# Designing a minibinder against a Spirosomataceae glyoxalase

Target, a glyoxalase from Spirosomataceae: MEAIISPAEYFQNEVLRPILKSQNELLIAMFRHQISKRKTNFDNFSPEDQFIYIEQTIRKDLNFRSLLLGTIVGRLTHQQYDAYSLQEEELNRRTINMLIQRLQSQLVKRK

Starting binder: MKTIREQVEDLIREHFEGSGDREFYLDQIEDFEDDPEALANFATALRIQVKRNDPDDPNAAELFALADEIERIAEEELQ

A model of the two together, with the target as the first chain:
Amino acid sequence: MEAIISPAEYFQNEVLRPILKSQNELLIAMFRHQISKRKTNFDNFSPEDQFIYIEQTIRKDLNFRSLLLGTIVGRLTHQQYDAYSLQEEELNRRTINMLIQRLQSQLVKRK
Amino acid sequence: MKTIREQVEDLIREHFEGSGDREFYLDQIEDFEDDPEALANFATALRIQVKRNDPDDPNAAELFALADEIERIAEEELQ
């Protein structure tokens, strides 16, 4: 039985995920700067409201979303970018999901 | 003795034996390595995600149990 790992999933796991990990502190700083610009009282939100806010902010603010994508895409080598561009729509979606999940795990605080 | 990431990976394999979701969660845990605060926060985020999804999902109880065990492992390390 063949593996069910798509080319996009392979690229996500071998290329994009390490880049996201290496950029963790920058991504947190960028999101906190966005919170400050919006004057959001994020730290006083419940964990549930923090979770929702992170997802909605990244999905709805297209300029901010593109900025975040740029920090990840900008770390690709030329050869990686060539591969990325063949599957750009799918890999953008996967990158946005990983950005949301990472920031939720980093910024949502229990109690 | 196993690292906290290895313990969490073992829990994921146990909870999702024979399931396509196993690889999805194993990939996510790789991002947190041995950071117990990140793992505890991940458990909180997982619980919130399960509550927002379909509560009648047959996997919901297993996902809550997984989150509880991850939090327990993380808290032990934070002592």
């Amino acid at each position: 039985m063949e593996a069910i790992i798509s080319p996009a999933e392979y690229f996500q796991n071998e290329v994009l995920r390490p880049i996201l990990k290496s950029q963790n502190e920058l991504l947190i700083a960028m999101f906190r700067h966005q919170i400050s610009k919006r004057k959001t009282n994020f730290d006083n939100f419940s964990p549930e409201d923090q979770f929702i806010y992170i997802e909605q902010t990244i999905r709805k603010d297209l300029n901010f979303r593109s900025l975040l994508l740029g920090t990840i895409v900008g770390r690709l080598t030329h050869q990686q970018y060539d591969a990325y561009s063949l599957q750009e729509e799918e890999l953008n979606r996967r990158t946005i999901n990983m950005l949301i999940q990472r920031l939720q795990s980093q910024l949502v605080k229990r109690k | 003795m196993k690292t906290i990431r290895e313990q969490v990976e073992d829990l994921i394999r146990e909870h999702f034996e024979g399931s396509g979701d196993r690889e999805f969660y194993l990939d996510q845990i790789e991002d947190f390595e041995d950071d117990p605060e990140a793992l505890a926060n991940f458990a909180t985020a997982l619980r919130i995600q399960v509550k927002r999804n379909d509560p009648d999902d047959p996997n919901a109880a297993e996902l809550f149990a997984l989150a509880d065990e991850i939090e327990r492992i993380a808290e032990e390390e934070l002592q």

All structures and binding changes here are computational predictions, and none has been measured.

## The Phe51 patch and the target's C-terminal tail

Step 1 makes the binder replacements E23G/I48L. Glu23, in helix 2, has no steady contact, while Ile48, in helix 3, rests against target Pro47, Glu48 and Phe51. What the pair does to predicted binding is strengthen it greatly, and it becomes the parent sequence.

Leu48 keeps target Glu48 and Phe51, and the Gly23 backbone hydrogen-bonds to target Arg17. Binder Asp27 gains a salt bridge to Arg17 and a backbone hydrogen bond with Lys21, and binder Phe24 reaches Met98. Closer seating of helix 2 may explain the gain, though neither replacement is tested alone.

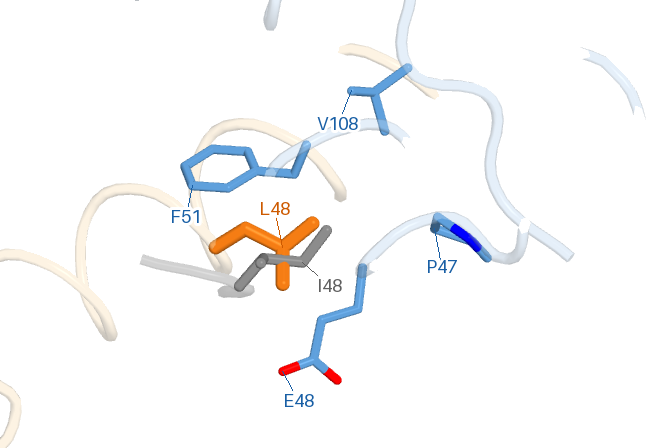
I48L beside target Pro47, Glu48 and Phe51, with the old side chain gray, the new one orange and target residues blue. The close-ups each come from a single predicted structure, whose polar contacts are dashed; the text goes by what most predictions agree on, which may be fewer bonds.

Step 2 is A40G/L48W. Ala40 touches target Arg110, and Leu48 lies on target Glu48 and Phe51. The variant's modelled grip is much looser than before. No reliable pose emerges: tryptophan may crowd the patch, or glycine may loosen helix 3.

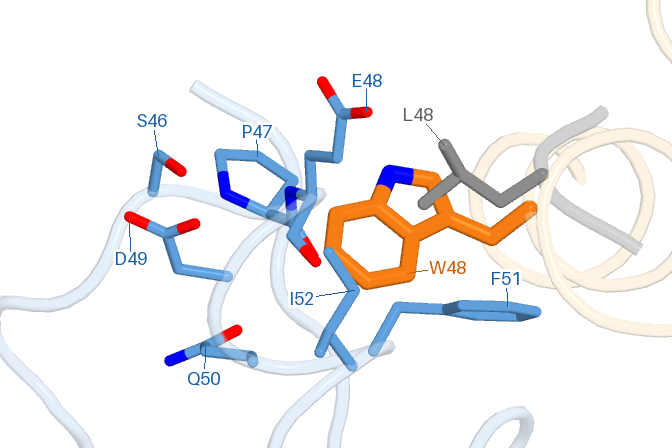
L48W laid onto the earlier pose, near target Pro47, Glu48, Phe51 and Ile52.

Step 3 is N41S. Asn41 lies against target Lys109 and hydrogen-bonds to the backbone of Arg110. Following this replacement, the binder is expected to bind far less tightly. Its placement becomes uncertain, probably because serine is too short to hold the tail as the amide does.

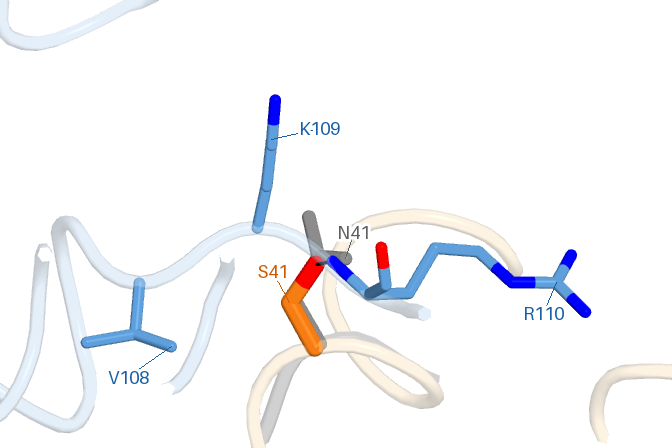
N41S beside target Val108, Lys109 and Arg110.

## Around target Arg102 and Ser105

Step 4, F32A, removes a helix 2 ring that touches target Gln106. Relative to the parent sequence, computed binding improves, and the replacement is carried forward.

Ala32 has no steady contact. Binder Gln28 shifts from target Arg102 to Ser105, and hydrogen bonds from binder Asp27 and Asp31 to target Lys21 and Asn24 disappear. Less bulk may let the helix settle, but the contacts do not clearly explain the gain.

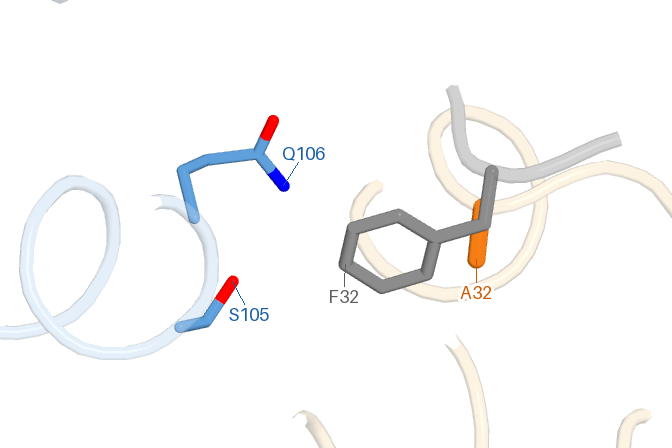
F32A beside target Ser105 and Gln106.

Step 5, E37D, shortens a helix 3 residue that forms a salt bridge with target Arg110. Its predicted effect is to weaken binding sharply. Asp37 pairs with target Arg102 and hydrogen-bonds to Ser105 instead, while binder Gln28 loses Ser105. The switch suggests a shifted pose, so keeping the charge is apparently not enough.

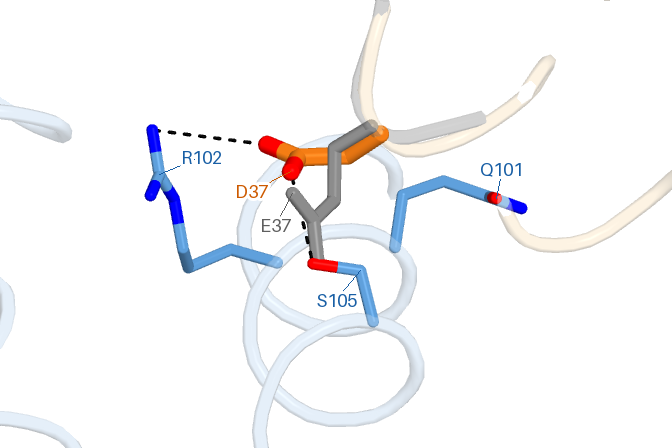
E37D near target Gln101, Arg102 and Ser105, with the old binder laid onto the new pose.

Step 6 is D31M/L48I. Asp31 forms salt bridges with target Lys21 and Arg102, and Leu48 now covers target Pro47, Glu48 and Phe51. The modelled grip is about as tight as before, and the parent sequence stays.

Ile48 keeps the same partners, while Met31 leans on target Asn24. Binder Asp27 picks up a salt bridge to Lys21, which may offset those lost.

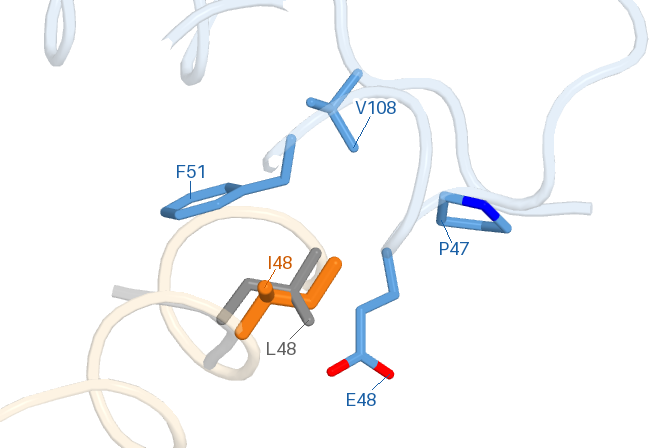
L48I beside target Pro47, Glu48 and Phe51.

Step 7 is Q28M/D31N. Gln28 hydrogen-bonds to target Ser105, and Asp31 bridges target Lys21 and Arg102. With this pair, the binder is expected to bind about as tightly as the parent sequence, which is retained.

Met28 lies against target Arg102, Asn31 hydrogen-bonds to Gln106, and binder Asp27 again takes up Lys21. This polar surface seems to accept several arrangements.

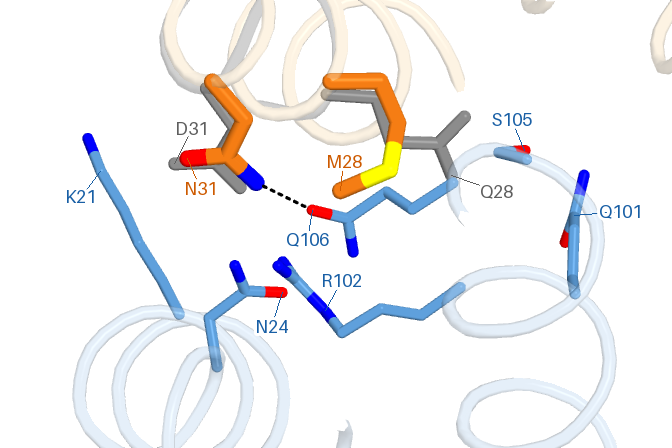
Q28M/D31N among target Lys21, Asn24, Arg102, Ser105 and Gln106.

## Along binder helix 3

Step 8, F42W/D54L, changes a helix 3 residue and a loop residue, neither in steady contact with the target. Predicted binding improves, and this variant becomes the parent sequence.

Trp42 only grazes target Ser105, and Leu54 makes no steady contact. Elsewhere, binder Lys51 gains a salt bridge to target Glu48, and binder Arg52 gains contact with target Ile52. The benefit is probably indirect and cannot be assigned to either replacement.

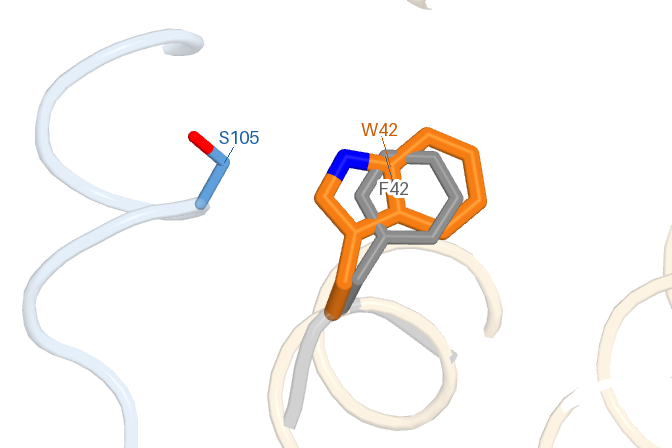
F42W beside target Ser105.

Step 9 is I4L/R52Y. Ile4, in helix 1, has no steady contact, while Arg52 forms a salt bridge with target Glu48 and lies over Phe51 and Ile52. What this does to computed binding is weaken it severely.

Leu4 stays out of the interface. Tyr52 keeps target Phe51 but loses Ile52 and offers Glu48 only a hydrogen bond, and binder Asp31 loses its bridge to Lys21. The rigid ring may fit poorly, though I4L could also disturb the fold.

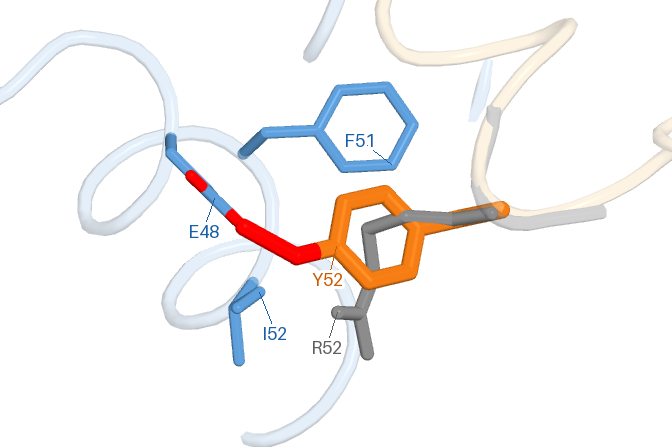
R52Y beside target Glu48, Phe51 and Ile52.

Step 10 is E37A, at a glutamate that now only brushes target Arg110. The predicted grip is far looser, with no dependable pose. So light a contact hardly explains this, but a long acidic side chain may help orient the binder toward the basic tail.

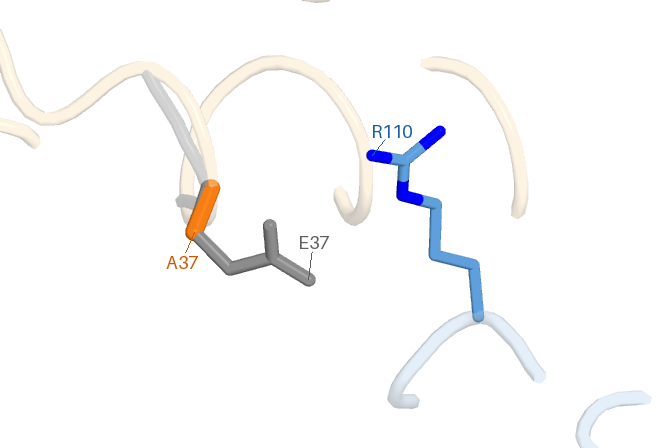
E37A laid onto the earlier pose, near target Arg110.

Step 11 is F24Y/L48M. Phe24 nestles against target Arg17, Met98 and Gln101, and Leu48 against target Pro47, Glu48 and Phe51. Following these replacements, the binder is expected to bind much less tightly.

Met48 keeps its partners, but Tyr24 retains only Arg17. Binder Asp27 and Lys51 lose their salt bridges, although binder Gln49 gains hydrogen bonds to target Gln101 and Gln104. The added hydroxyl may displace the ring, but methionine could share the blame.

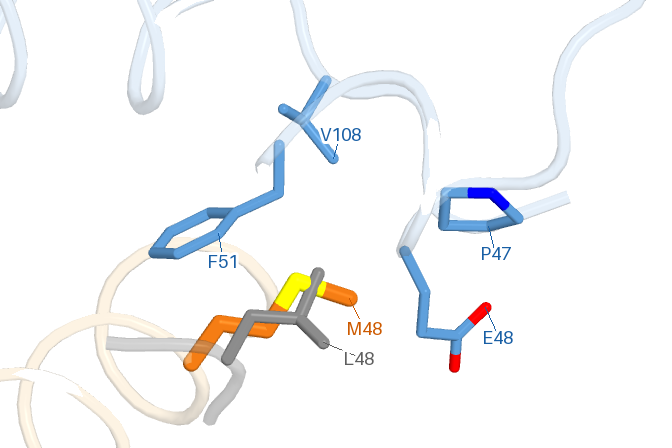
L48M beside target Pro47, Glu48 and Phe51.

Step 12 is R52Y/A65R. Arg52 engages target Glu48, Phe51 and Ile52, while Ala65, in helix 4, has no steady contact. Modelled binding deteriorates badly, and no trustworthy pose remains. Tyr52 is common to this loss and that of step 9, making it the likelier cause, though it is never tested alone.

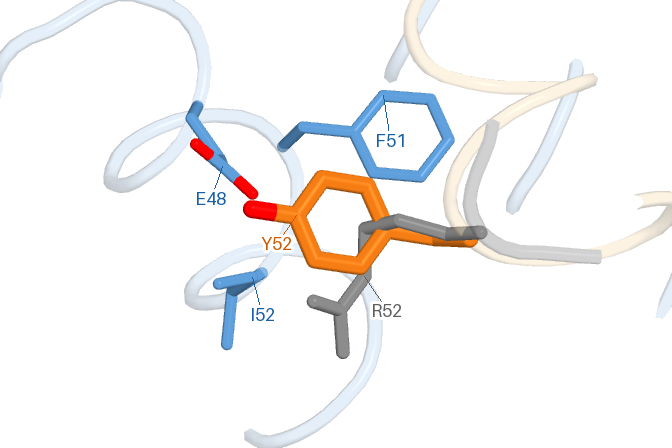
R52Y laid onto the earlier pose, near target Glu48, Phe51 and Ile52.

Step 13 is T44D, at a threonine resting against target Arg110. The replacement is predicted to weaken binding greatly, leaving the pose unresolved. An acid near arginine looks attractive, but binder Glu71 and Glu75 already pair with Arg110. Aspartate may crowd that charge cluster while giving up threonine's methyl group.

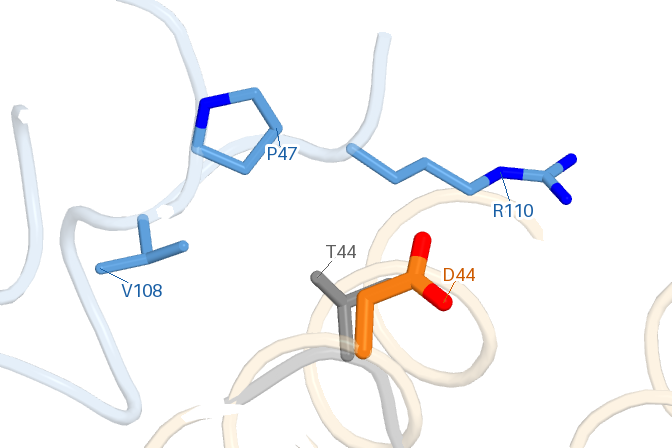
T44D laid onto the earlier pose, near target Pro47, Val108 and Arg110.

## The Arg17 side and helix 3

Step 14 is F24Q/D27G. Phe24 contacts target Arg17, Met98 and Gln101, while Asp27 touches target Lys21 and forms a salt bridge with Arg17. The computed grip is much looser, and the binder finds no convincing placement. Losing the nonpolar ring, losing the charge or putting glycine in the helix could each contribute.

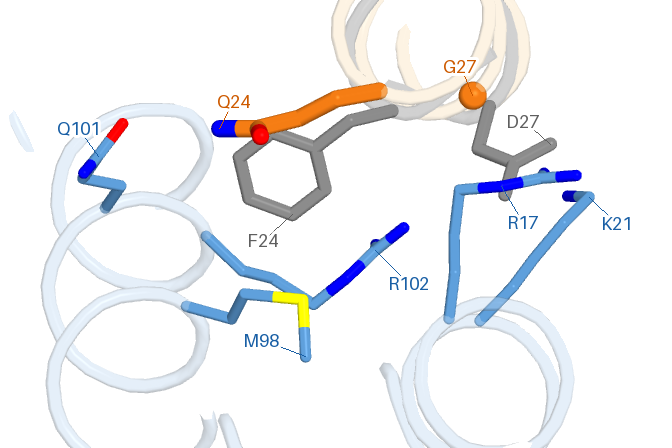
F24Q/D27G laid onto the earlier pose, near target Arg17, Lys21, Met98 and Gln101.

Step 15 is F24L/R52V. Phe24 sits against target Arg17, Met98 and Gln101, and Arg52 against target Glu48, Phe51 and Ile52. This binder is expected to bind about as tightly as the parent sequence, which stays in place.

Leu24 keeps all its partners, suggesting that nonpolar character matters more than aromaticity. Val52 touches only Phe51, so the lost salt bridge alone is unlikely to explain the results with tyrosine.

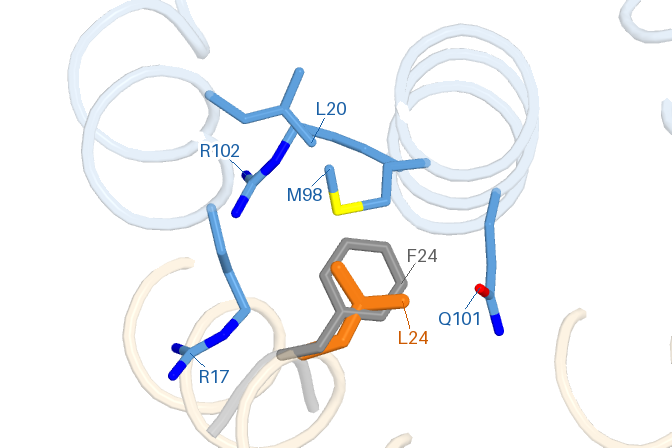
F24L beside target Arg17, Met98 and Gln101.

Step 16 is E37L, again at the glutamate that skims target Arg110. Predicted binding deteriorates steeply, with no settled pose. Leucine offers bulk without charge, and the results with aspartate and alanine fit the inference that both reach and charge matter.

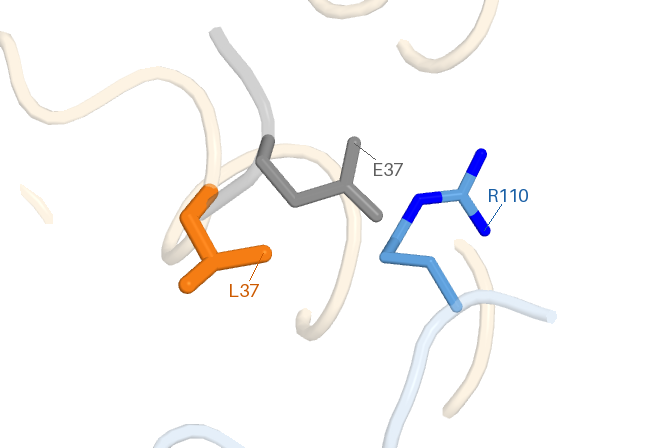
E37L beside target Arg110.

Step 17 is D27I/L48M. Asp27 pairs with target Arg17 and touches Lys21, and Leu48 covers target Pro47, Glu48 and Phe51. What the pair does to modelled binding is weaken it greatly, and the pose is uncertain. Isoleucine cannot form the salt bridge, a plausible cause, but Met48 also appears in the loss at step 11.

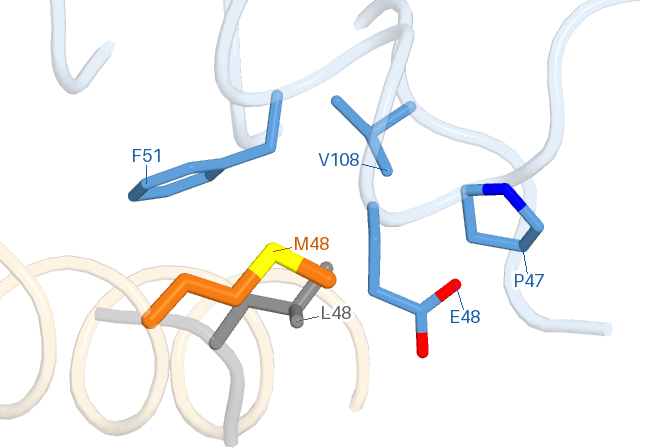
L48M beside target Pro47, Glu48 and Phe51.

## What this target wants

The best design, from step 8, carries E23G/F32A/F42W/I48L/D54L and is predicted to bind far better than the start, with a confidently modelled interface.

Final binder: MKTIREQVEDLIREHFEGSGDRGFYLDQIEDAEDDPEALANWATALRLQVKRNLPDDPNAAELFALADEIERIAEEELQ

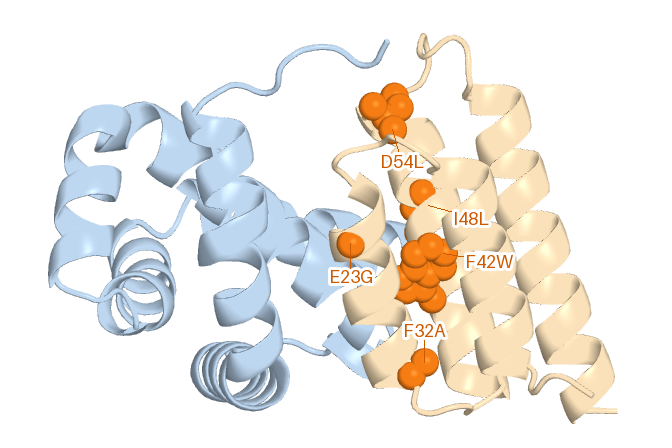
The final complex, with the target pale blue, the binder pale orange and side chains that differ from the start as orange spheres.

At the target's Lys109–Arg110 tail, the predictions favor keeping binder Glu37, Asn41 and Thr44, where every single replacement tried is very costly. Binder Ala40, Glu71 and Glu75 complete the contacts with Arg110.

On the target's Phe51 patch, they favor leucine or isoleucine at binder position 48, with Lys51 and Arg52 nearby to meet target Glu48. Valine at 52 is tolerated alongside Leu24.

Along binder helix 2, they favor phenylalanine or leucine at 24 against target Met98, an acid at 27 for target Arg17, and alanine over phenylalanine at 32. Positions 28 and 31 are more forgiving. Gly23, Trp42 and Leu54 are worth keeping, though their individual contributions are unknown.

The predictions argue against tyrosine or glutamine at 24, loss of the acid at 27, glycine at 40, tryptophan or methionine at 48, and tyrosine at 52. Each of these cautions comes from paired replacements, so they are less certain than those at 37, 41 and 44.